Fitting a nanobody to a PilZ domain protein

How do you grip a surface that is both greasy and charged? Our target, a PilZ domain-containing protein from Sphingomonadaceae, presents a largely hydrophobic helix beside a strand, with arginines and aspartates close by. A binder has to cover the nonpolar side chains without leaving buried polar groups unpaired.

The target sequence: MASRWRRRRVCELRAEGMAQMVALRDISGSGARLDTRHPPALGAQVELRHPHAGSIIARVSEIGEGEIRISFDRQEGSVAFALGAIAADMTRD

The starting binder, a 126-residue nanobody: QVQLQESGGGLVQAGGSLRLSCAASGNTFNIFLMGWYRQAPGKERELVASIISGGSTFYADSVKGRFTISRDNAKNTVYLQMNSLKPEDTAVYYCAALESESDLRYFFGGDGQNYWGQGTQVTVSS

Computed backbone of the complex, before any changes:
């Protein structure tokens, strides 16, 4: 049950020749928080790939313990990406 | 606080059309996103389409060009127009709603923002 829904939270994060699996903690039209043990450098450009919402380019804006915050370029697509990730995660209660 | 009621399901021939409706009632002021999911027997539930109050939409690849989601904010009702129906569209269709602020802020792993309807059966015969 819980592991099934964690798969829908899991994304691929790509930064400068490396890829890792990360988990979404939250998302909005302006950015996301991600669980990771291997944060890219602060300010690094990254690509976040979601299995259902597609991909988006972002930058690392904060690094914390076990997590990072990324900010989306506030261009077209950030709301569509967020909407796709949210819709894929919603479950019947 | 929020109740969702689907309608419009039924039996239809392949190539036909149906229009689903989902009316939201109760404390609906903070309903930001509404959408449709479907589940066929023996398959996992899948997202079909979603829409936010500002009009932005998202569609599963399997329905793009055939299905259209729309929302009447005055009635708190979302519609799914389903055209060119195929037997593989056969499923129970569920309406869902998300409470959130206008920025789409969403916390994964939480379950206090979501509401679901009871589902409506769509059957497409060949």
């Amino acid at each position: 049950m819980a592991s099934r829904w964690r798969r829908r939270r899991v994304c691929e994060l790509r930064a400068e020749g490396m890829a890792q699996m990360v988990a979404l903690r939250d998302i909005s039209g302006s950015g996301a928080r991600l669980d990771t043990r291997h944060p890219p450098a602060l300010g690094a450009q990254v690509e976040l790939r979601h299995p259902h919402a597609g991909s988006i380019i972002a930058r690392v804006s904060e690094i914390g313990e076990g997590e990072i915050r990324i900010s989306f370029d506030r261009q077209e697509g950030s709301v569509a990406f967020a909407l796709g990730a949210i819709a894929a995660d919603m479950t019947r209660d | 606080q929020v109740q969702l009621q689907e309608s419009g399901g039924g039996l239809v021939q392949a190539g036909g059309s149906l229009r689903l409706s989902c009316a939201a009632s109760g404390n609906t002021f903070n309903i930001f996103l509404m959408g449709w999911y479907r589940q066929a027997p023996g398959k996992e539930r899948e997202l079909v389409a979603s829409i936010i109050s500002g009009g932005s939409t998202f569609y599963a690849d399997s329905v793009k060009g055939r299905f259209t989601i729309s929302r009447d904010n005055a009635k708190n009702t979302v519609y799914l127009q389903m055209n060119s129906l195929k037997p593989e569209d056969t499923a129970v269709y569920y309406c869902a709603a998300l409470e959130s602020e206008s920025d789409l802020r969403y916390f994964f792993g939480g379950d206090g923002q979501n509401y679901w309807g009871q589902g409506t059966q769509v059957t497409v015969s060949s």

All structures and binding outcomes here are computer predictions, not measurements. Each mutant is compared with its parent, the best design so far. Numbering is sequential along each chain rather than by an antibody scheme, and residues belong to the binder unless marked as the target's.

1. Does S50T damage binding to the target? Prediction: it does; binding suffers. S50, in CDR2, only grazes target helix residues L83 and A87. There may be little room for threonine's extra methyl group, but the mutant has no reliable pose to confirm that.

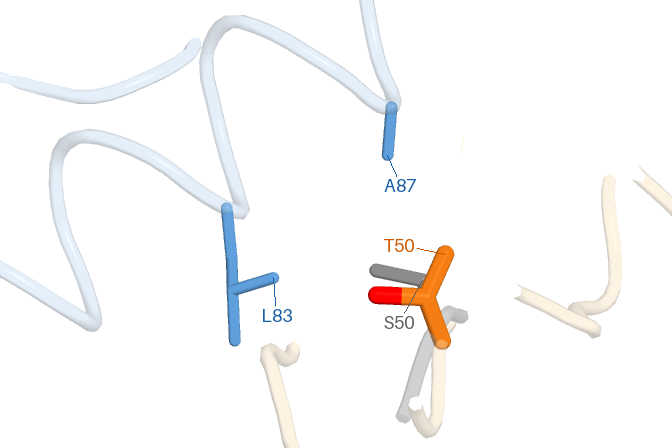
S50T near target L83 and A87, with the old side chain gray, the new one orange and target residues blue. In every panel, a dashed line is a polar contact in that particular model; the text goes by what most predictions agree on, which may be fewer bonds.

2. Which way does affinity move with F108R? Prediction: downward. In CDR3, F108 nestles among target R9, L24, R25, D26, I27, A85 and D89, and its backbone hydrogen-bonds to that of target R25. The arginine's placement is uncertain, but the nearby aspartates apparently cannot compensate for losing the ring.

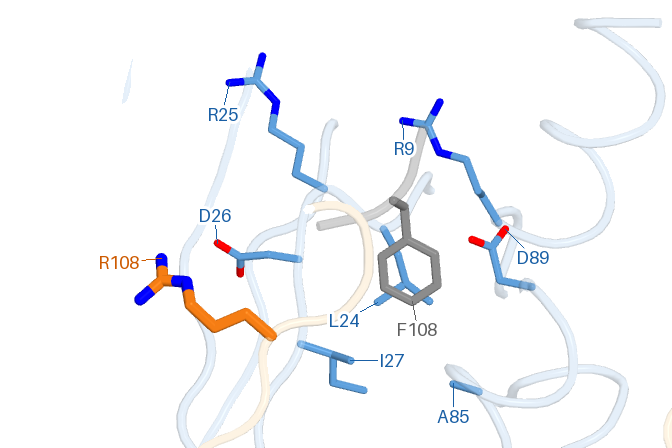
F108R, laid onto the parent's pose, near target R9, D26 and D89.

3. Is F108N worse at binding than the parent? Prediction: yes, far worse. Small, polar asparagine probably cannot fill the space phenylalanine occupies between the target's strand and helix, though no dependable pose emerges.

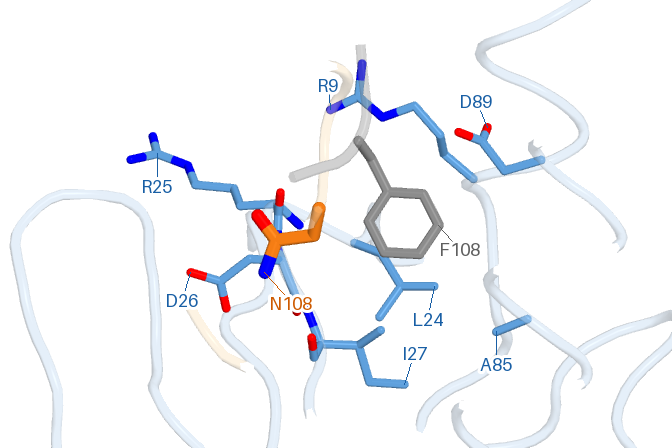
F108N, laid onto the parent's pose, near target L24, I27 and A85.

4. Does L104F harm binding? Prediction: it doesn't; binding is about the same. This CDR3 leucine touches target I86, and phenylalanine also reaches target S28, G29, V79 and A82. However, L33 loses target L83 and W116 loses target T91, perhaps cancelling the gain. The parent stays.

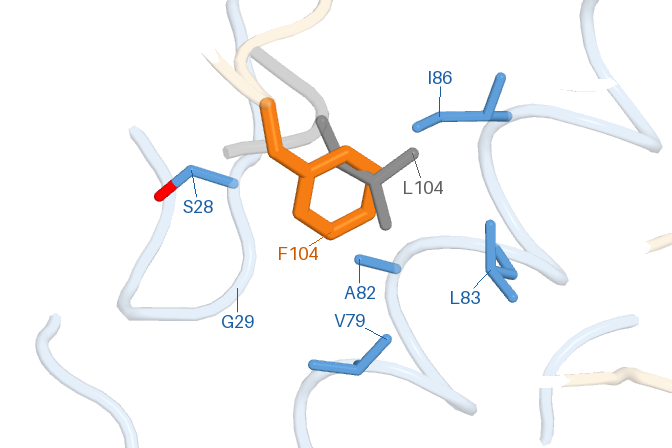
L104F among target S28, G29, V79, A82 and I86.

5. Where does Y106R+F107L take affinity? Prediction: sharply downward. The parent's Y106 lies against target I86 and D89, hydrogen-bonding to that aspartate and, backbone to backbone, to target I27. F107 rests on target D26. With both CDR3 rings replaced and no trustworthy pose, neither mutation can be singled out.

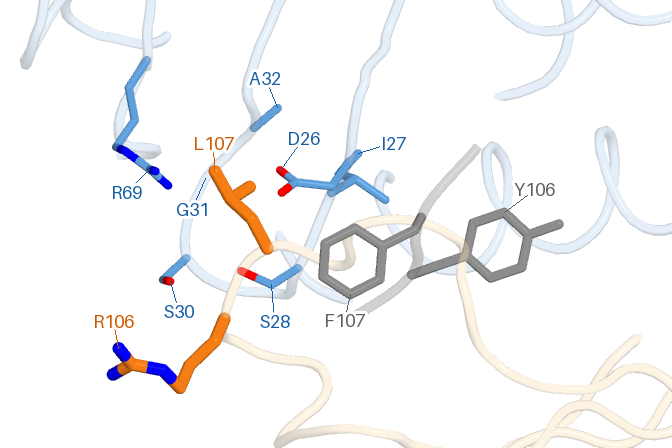
Y106R+F107L, laid onto the parent's pose, near target D26, I27 and R69.

6. Does S56G+R105L bind less well than the parent? Prediction: yes, far less well. S56 in CDR2 merely brushes target V79 and L83, while R105 in CDR3 touches target S28 and forms a salt bridge with target D26. Leucine cannot make that bridge, a plausible cause, but the paired mutations and uncertain pose leave it unproven.

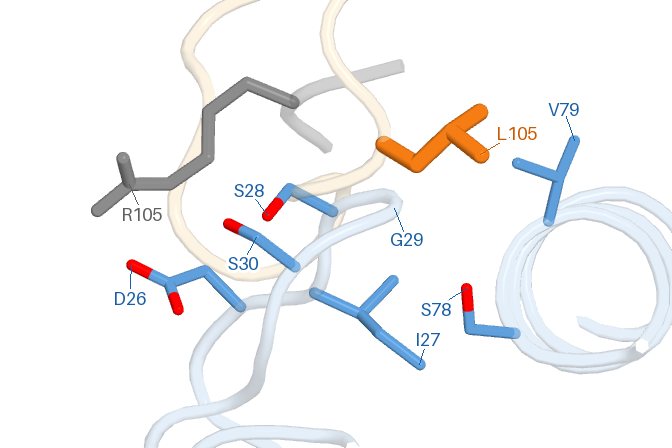
R105L, laid onto the parent's pose, near target D26 and S28.

7. Does D103T+F108V weaken binding? Prediction: it does. D103 in CDR3 hardly meets target S28 and G29, so suspicion falls on shrinking the well-packed F108 to valine. The new contacts are unresolved, though, and D103T may contribute.

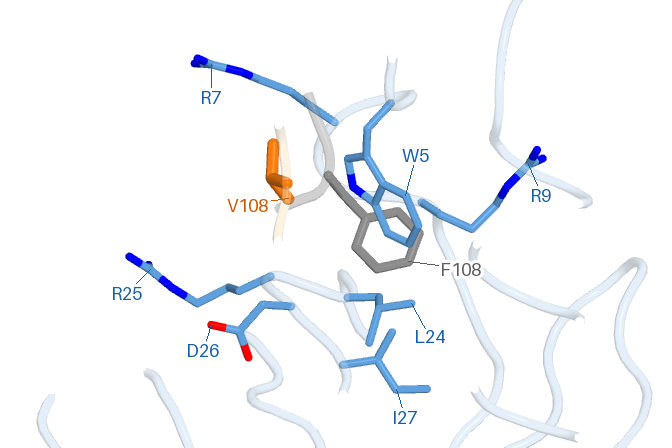
F108V near target W5, R9, L24 and I27.

8. Which direction does affinity go with S50Y? Prediction: steeply downward. Tyrosine is much bulkier than the serine beside target L83 and A87. The mutant cannot be placed reliably, but crowding would fit both this result and the milder loss with threonine.

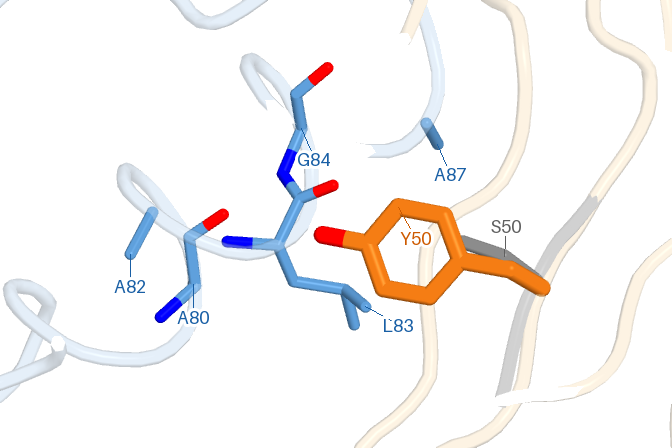
S50Y, laid onto the parent's pose, near target L83, G84 and A87.

9. Is L104I a poorer binder than the parent? Prediction: yes, much poorer. Leucine's contact with target I86 doesn't explain this, especially as phenylalanine is tolerated. Isoleucine branches closer to the backbone and might distort CDR3, but there is no firm pose to check.

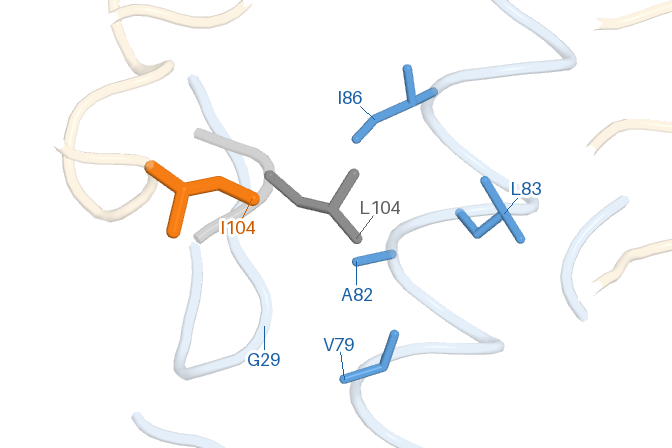
L104I, laid onto the parent's pose, near target V79, L83 and I86.

10. Does F108I hurt binding? Prediction: it does; binding weakens. Isoleucine keeps the position nonpolar, yet its contacts cannot be assigned with confidence. Hydrophobicity alone seems insufficient where the flat ring sits among target L24, I27 and A85.

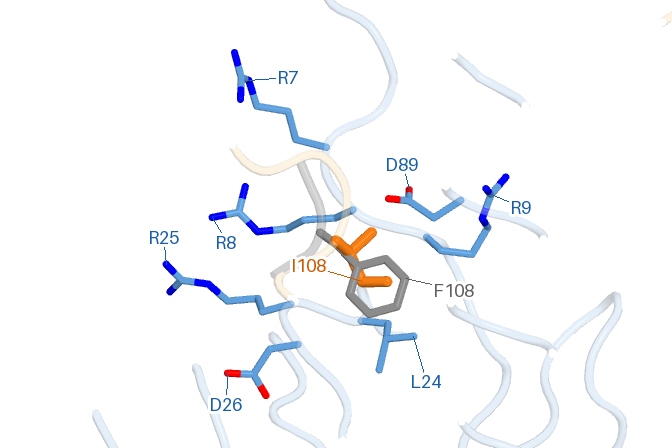
F108I near target R9, L24, R25 and D89.

11. Which way does F58S shift affinity? Prediction: far downward. F58 in CDR2 covers target A53 and G84, small residues that let a ring approach closely. Serine probably leaves that patch exposed, although the mutant's binding mode is unclear.

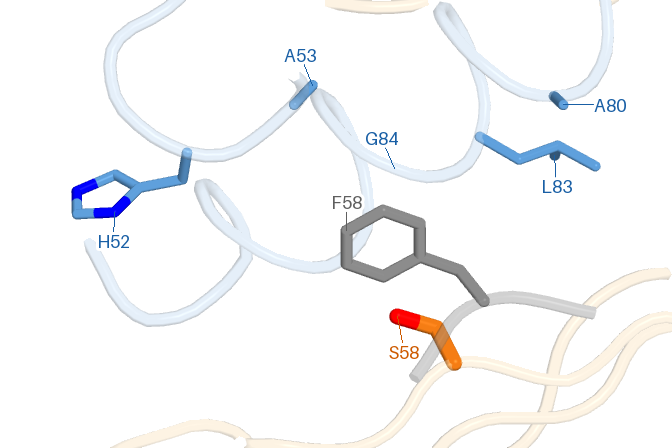
F58S near target H52, A53, L83 and G84.

12. Is F107H worse at binding than the parent? Prediction: no, it's better. Phenylalanine leans on target D26, whereas histidine hydrogen-bonds to the backbone of target R25. A polar ring plausibly suits this charged stretch of strand. Elsewhere, R105 is no longer close to the like-charged target R33, and N114 slips off target M90. This mutant becomes the parent.

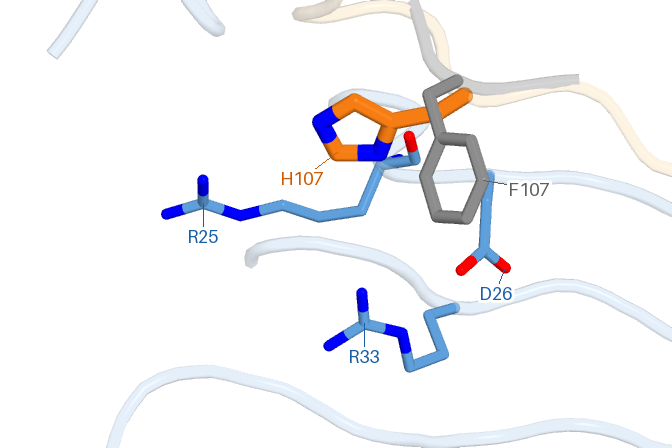
F107H beside target R25, D26 and R33.

13. Does N114R damage binding? Prediction: it doesn't; binding improves. This CDR3 asparagine only skims target M90. Arginine lies against target M90 and R92 and hydrogen-bonds to the backbone of both, while framework R45 gains contact with target T91. Reaching the end of the helix seems to outweigh the positive charge of nearby target R92. N114R carries forward.

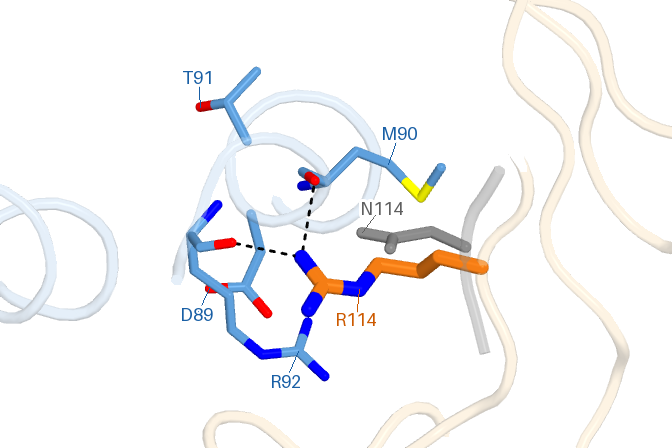
N114R beside target D89, M90, T91 and R92.

14. Where does affinity go with I52L+G112D? Prediction: upward. In CDR2, leucine keeps isoleucine's contact with target L83. In CDR3, G112 grazes target R92, and aspartate finds no steady partner. Meanwhile, L33 gains target I86 and S50 gains target L83. A snugger fit along the helix may be responsible, but neither mutation is tested alone. Both join the parent.

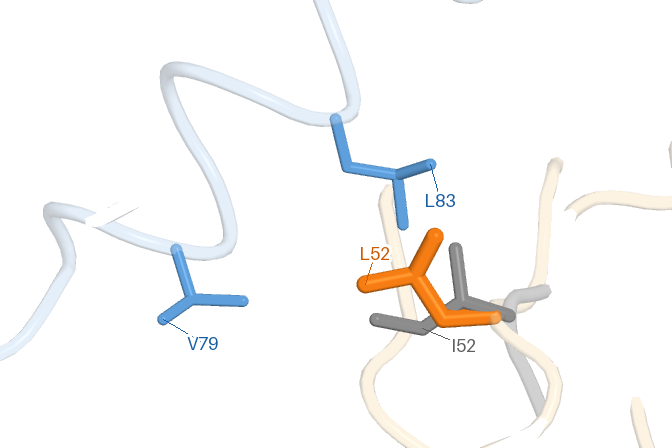
I52L beside target V79 and L83.

15. Does L98F bind less well than the parent? Prediction: yes, far less well. L98 in CDR3 touches target M90. Phenylalanine adds target I86, and D111 gains a salt bridge with target R92. But L33 loses target I86 and A87, and R114 loses its hydrogen bond to the backbone of target R92. The larger ring appears to displace useful neighbors.

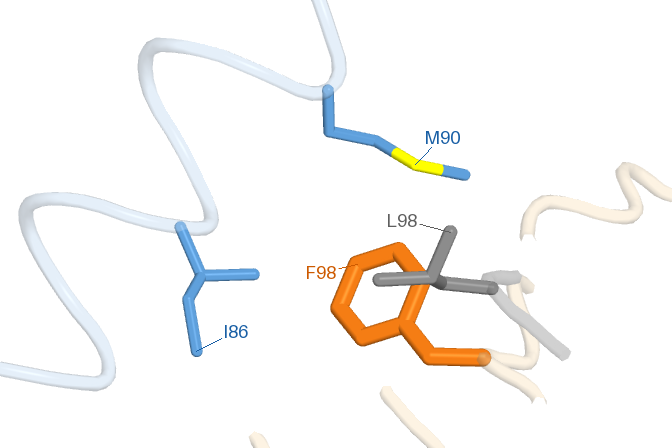
L98F beside target I86 and M90.

16. Does Y106M harm binding? Prediction: it does, severely. Methionine keeps the backbone hydrogen bond with target I27 and the contact with target I86, but loses tyrosine's packing against target D89 and its hydrogen bonds to target D89 and R92. L104 gains helix contacts, while L33, R105 and F108 each shed some packing. The ring and its hydroxyl probably supply what a flexible nonpolar chain cannot.

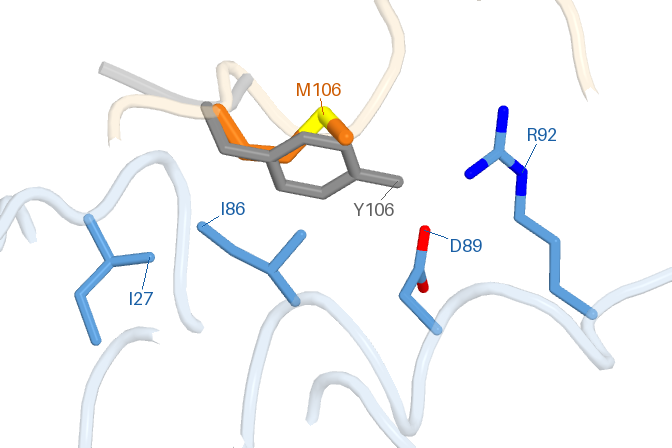
Y106M among target I27, I86, D89 and R92.

17. Which way does affinity move with H107P? Prediction: sharply downward. In this parent, H107 rests on target D26, whereas proline scarcely reaches target I27 and S28. The pose shifts: F108 picks up target R33, but L33, S50 and R105 lose packing against target A87, L83 and D26, respectively. Proline's constrained backbone may reshape the loop where it pairs with the target strand.

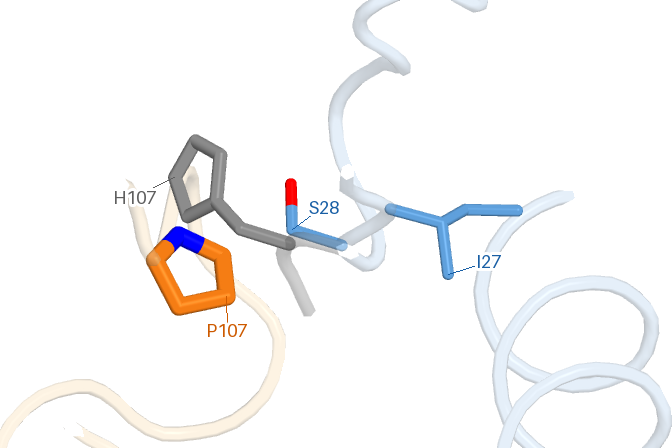
H107P near target I27 and S28, with the parent laid onto the new pose.

18. Is F108W a poorer binder than the parent? Prediction: yes, poorer. Tryptophan retains most of phenylalanine's contacts, including the backbone pairing, and adds a hydrogen bond to target D89. Yet it stops packing against target R25, as R105 does against target D26. The bigger ring may fit less neatly, and the parent stays.

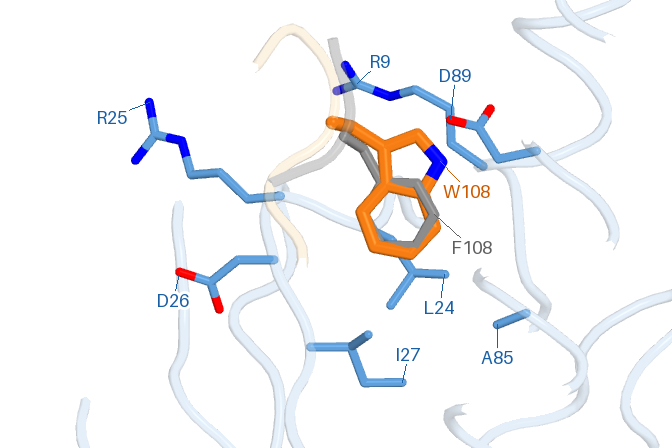
F108W among target R9, L24, R25, D26 and D89.

The best design overall carries I52L+F107H+G112D+N114R and is predicted to bind far better than the start, with a confidently modelled interface.

Its sequence: QVQLQESGGGLVQAGGSLRLSCAASGNTFNIFLMGWYRQAPGKERELVASILSGGSTFYADSVKGRFTISRDNAKNTVYLQMNSLKPEDTAVYYCAALESESDLRYHFGGDDQRYWGQGTQVTVSS

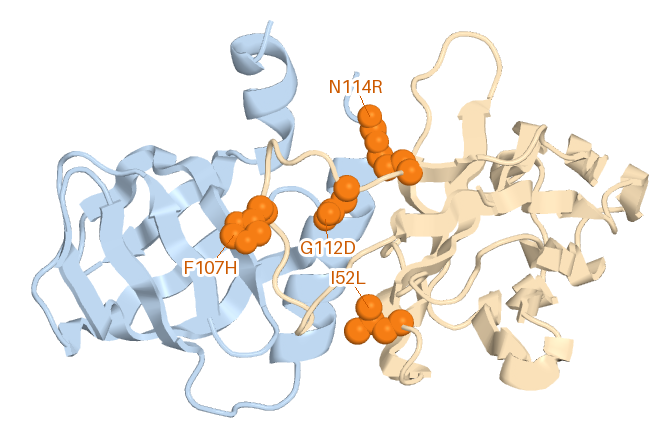
The final complex, with the target pale blue, the binder pale orange and side chains that differ from the start as orange spheres.

So what does this target want? Along its strand, the predictions favor a CDR3 that pairs backbone to backbone through Y106 and F108. Tyrosine suits 106, where it can hydrogen-bond to target D89 and R92, and phenylalanine at 108 beats every replacement tried. Between them, polar histidine is preferred to phenylalanine. R105 and its salt bridge to target D26 look worth keeping, though that residue is never changed alone.

Along the target helix, the predictions favor close packing from L33, Y37, L47, L52 and L98, with a small serine at 50 and an aromatic ring at 58. The support for L52 comes only in combination with D112. At the helix's end, W116 covers target M90 and T91, and arginine at 114 reaches the target backbone.

The predictions argue against extra bulk at 50 or 98, isoleucine at 104 and proline at 107. They also suggest judging any new contact by what it costs the neighboring residues.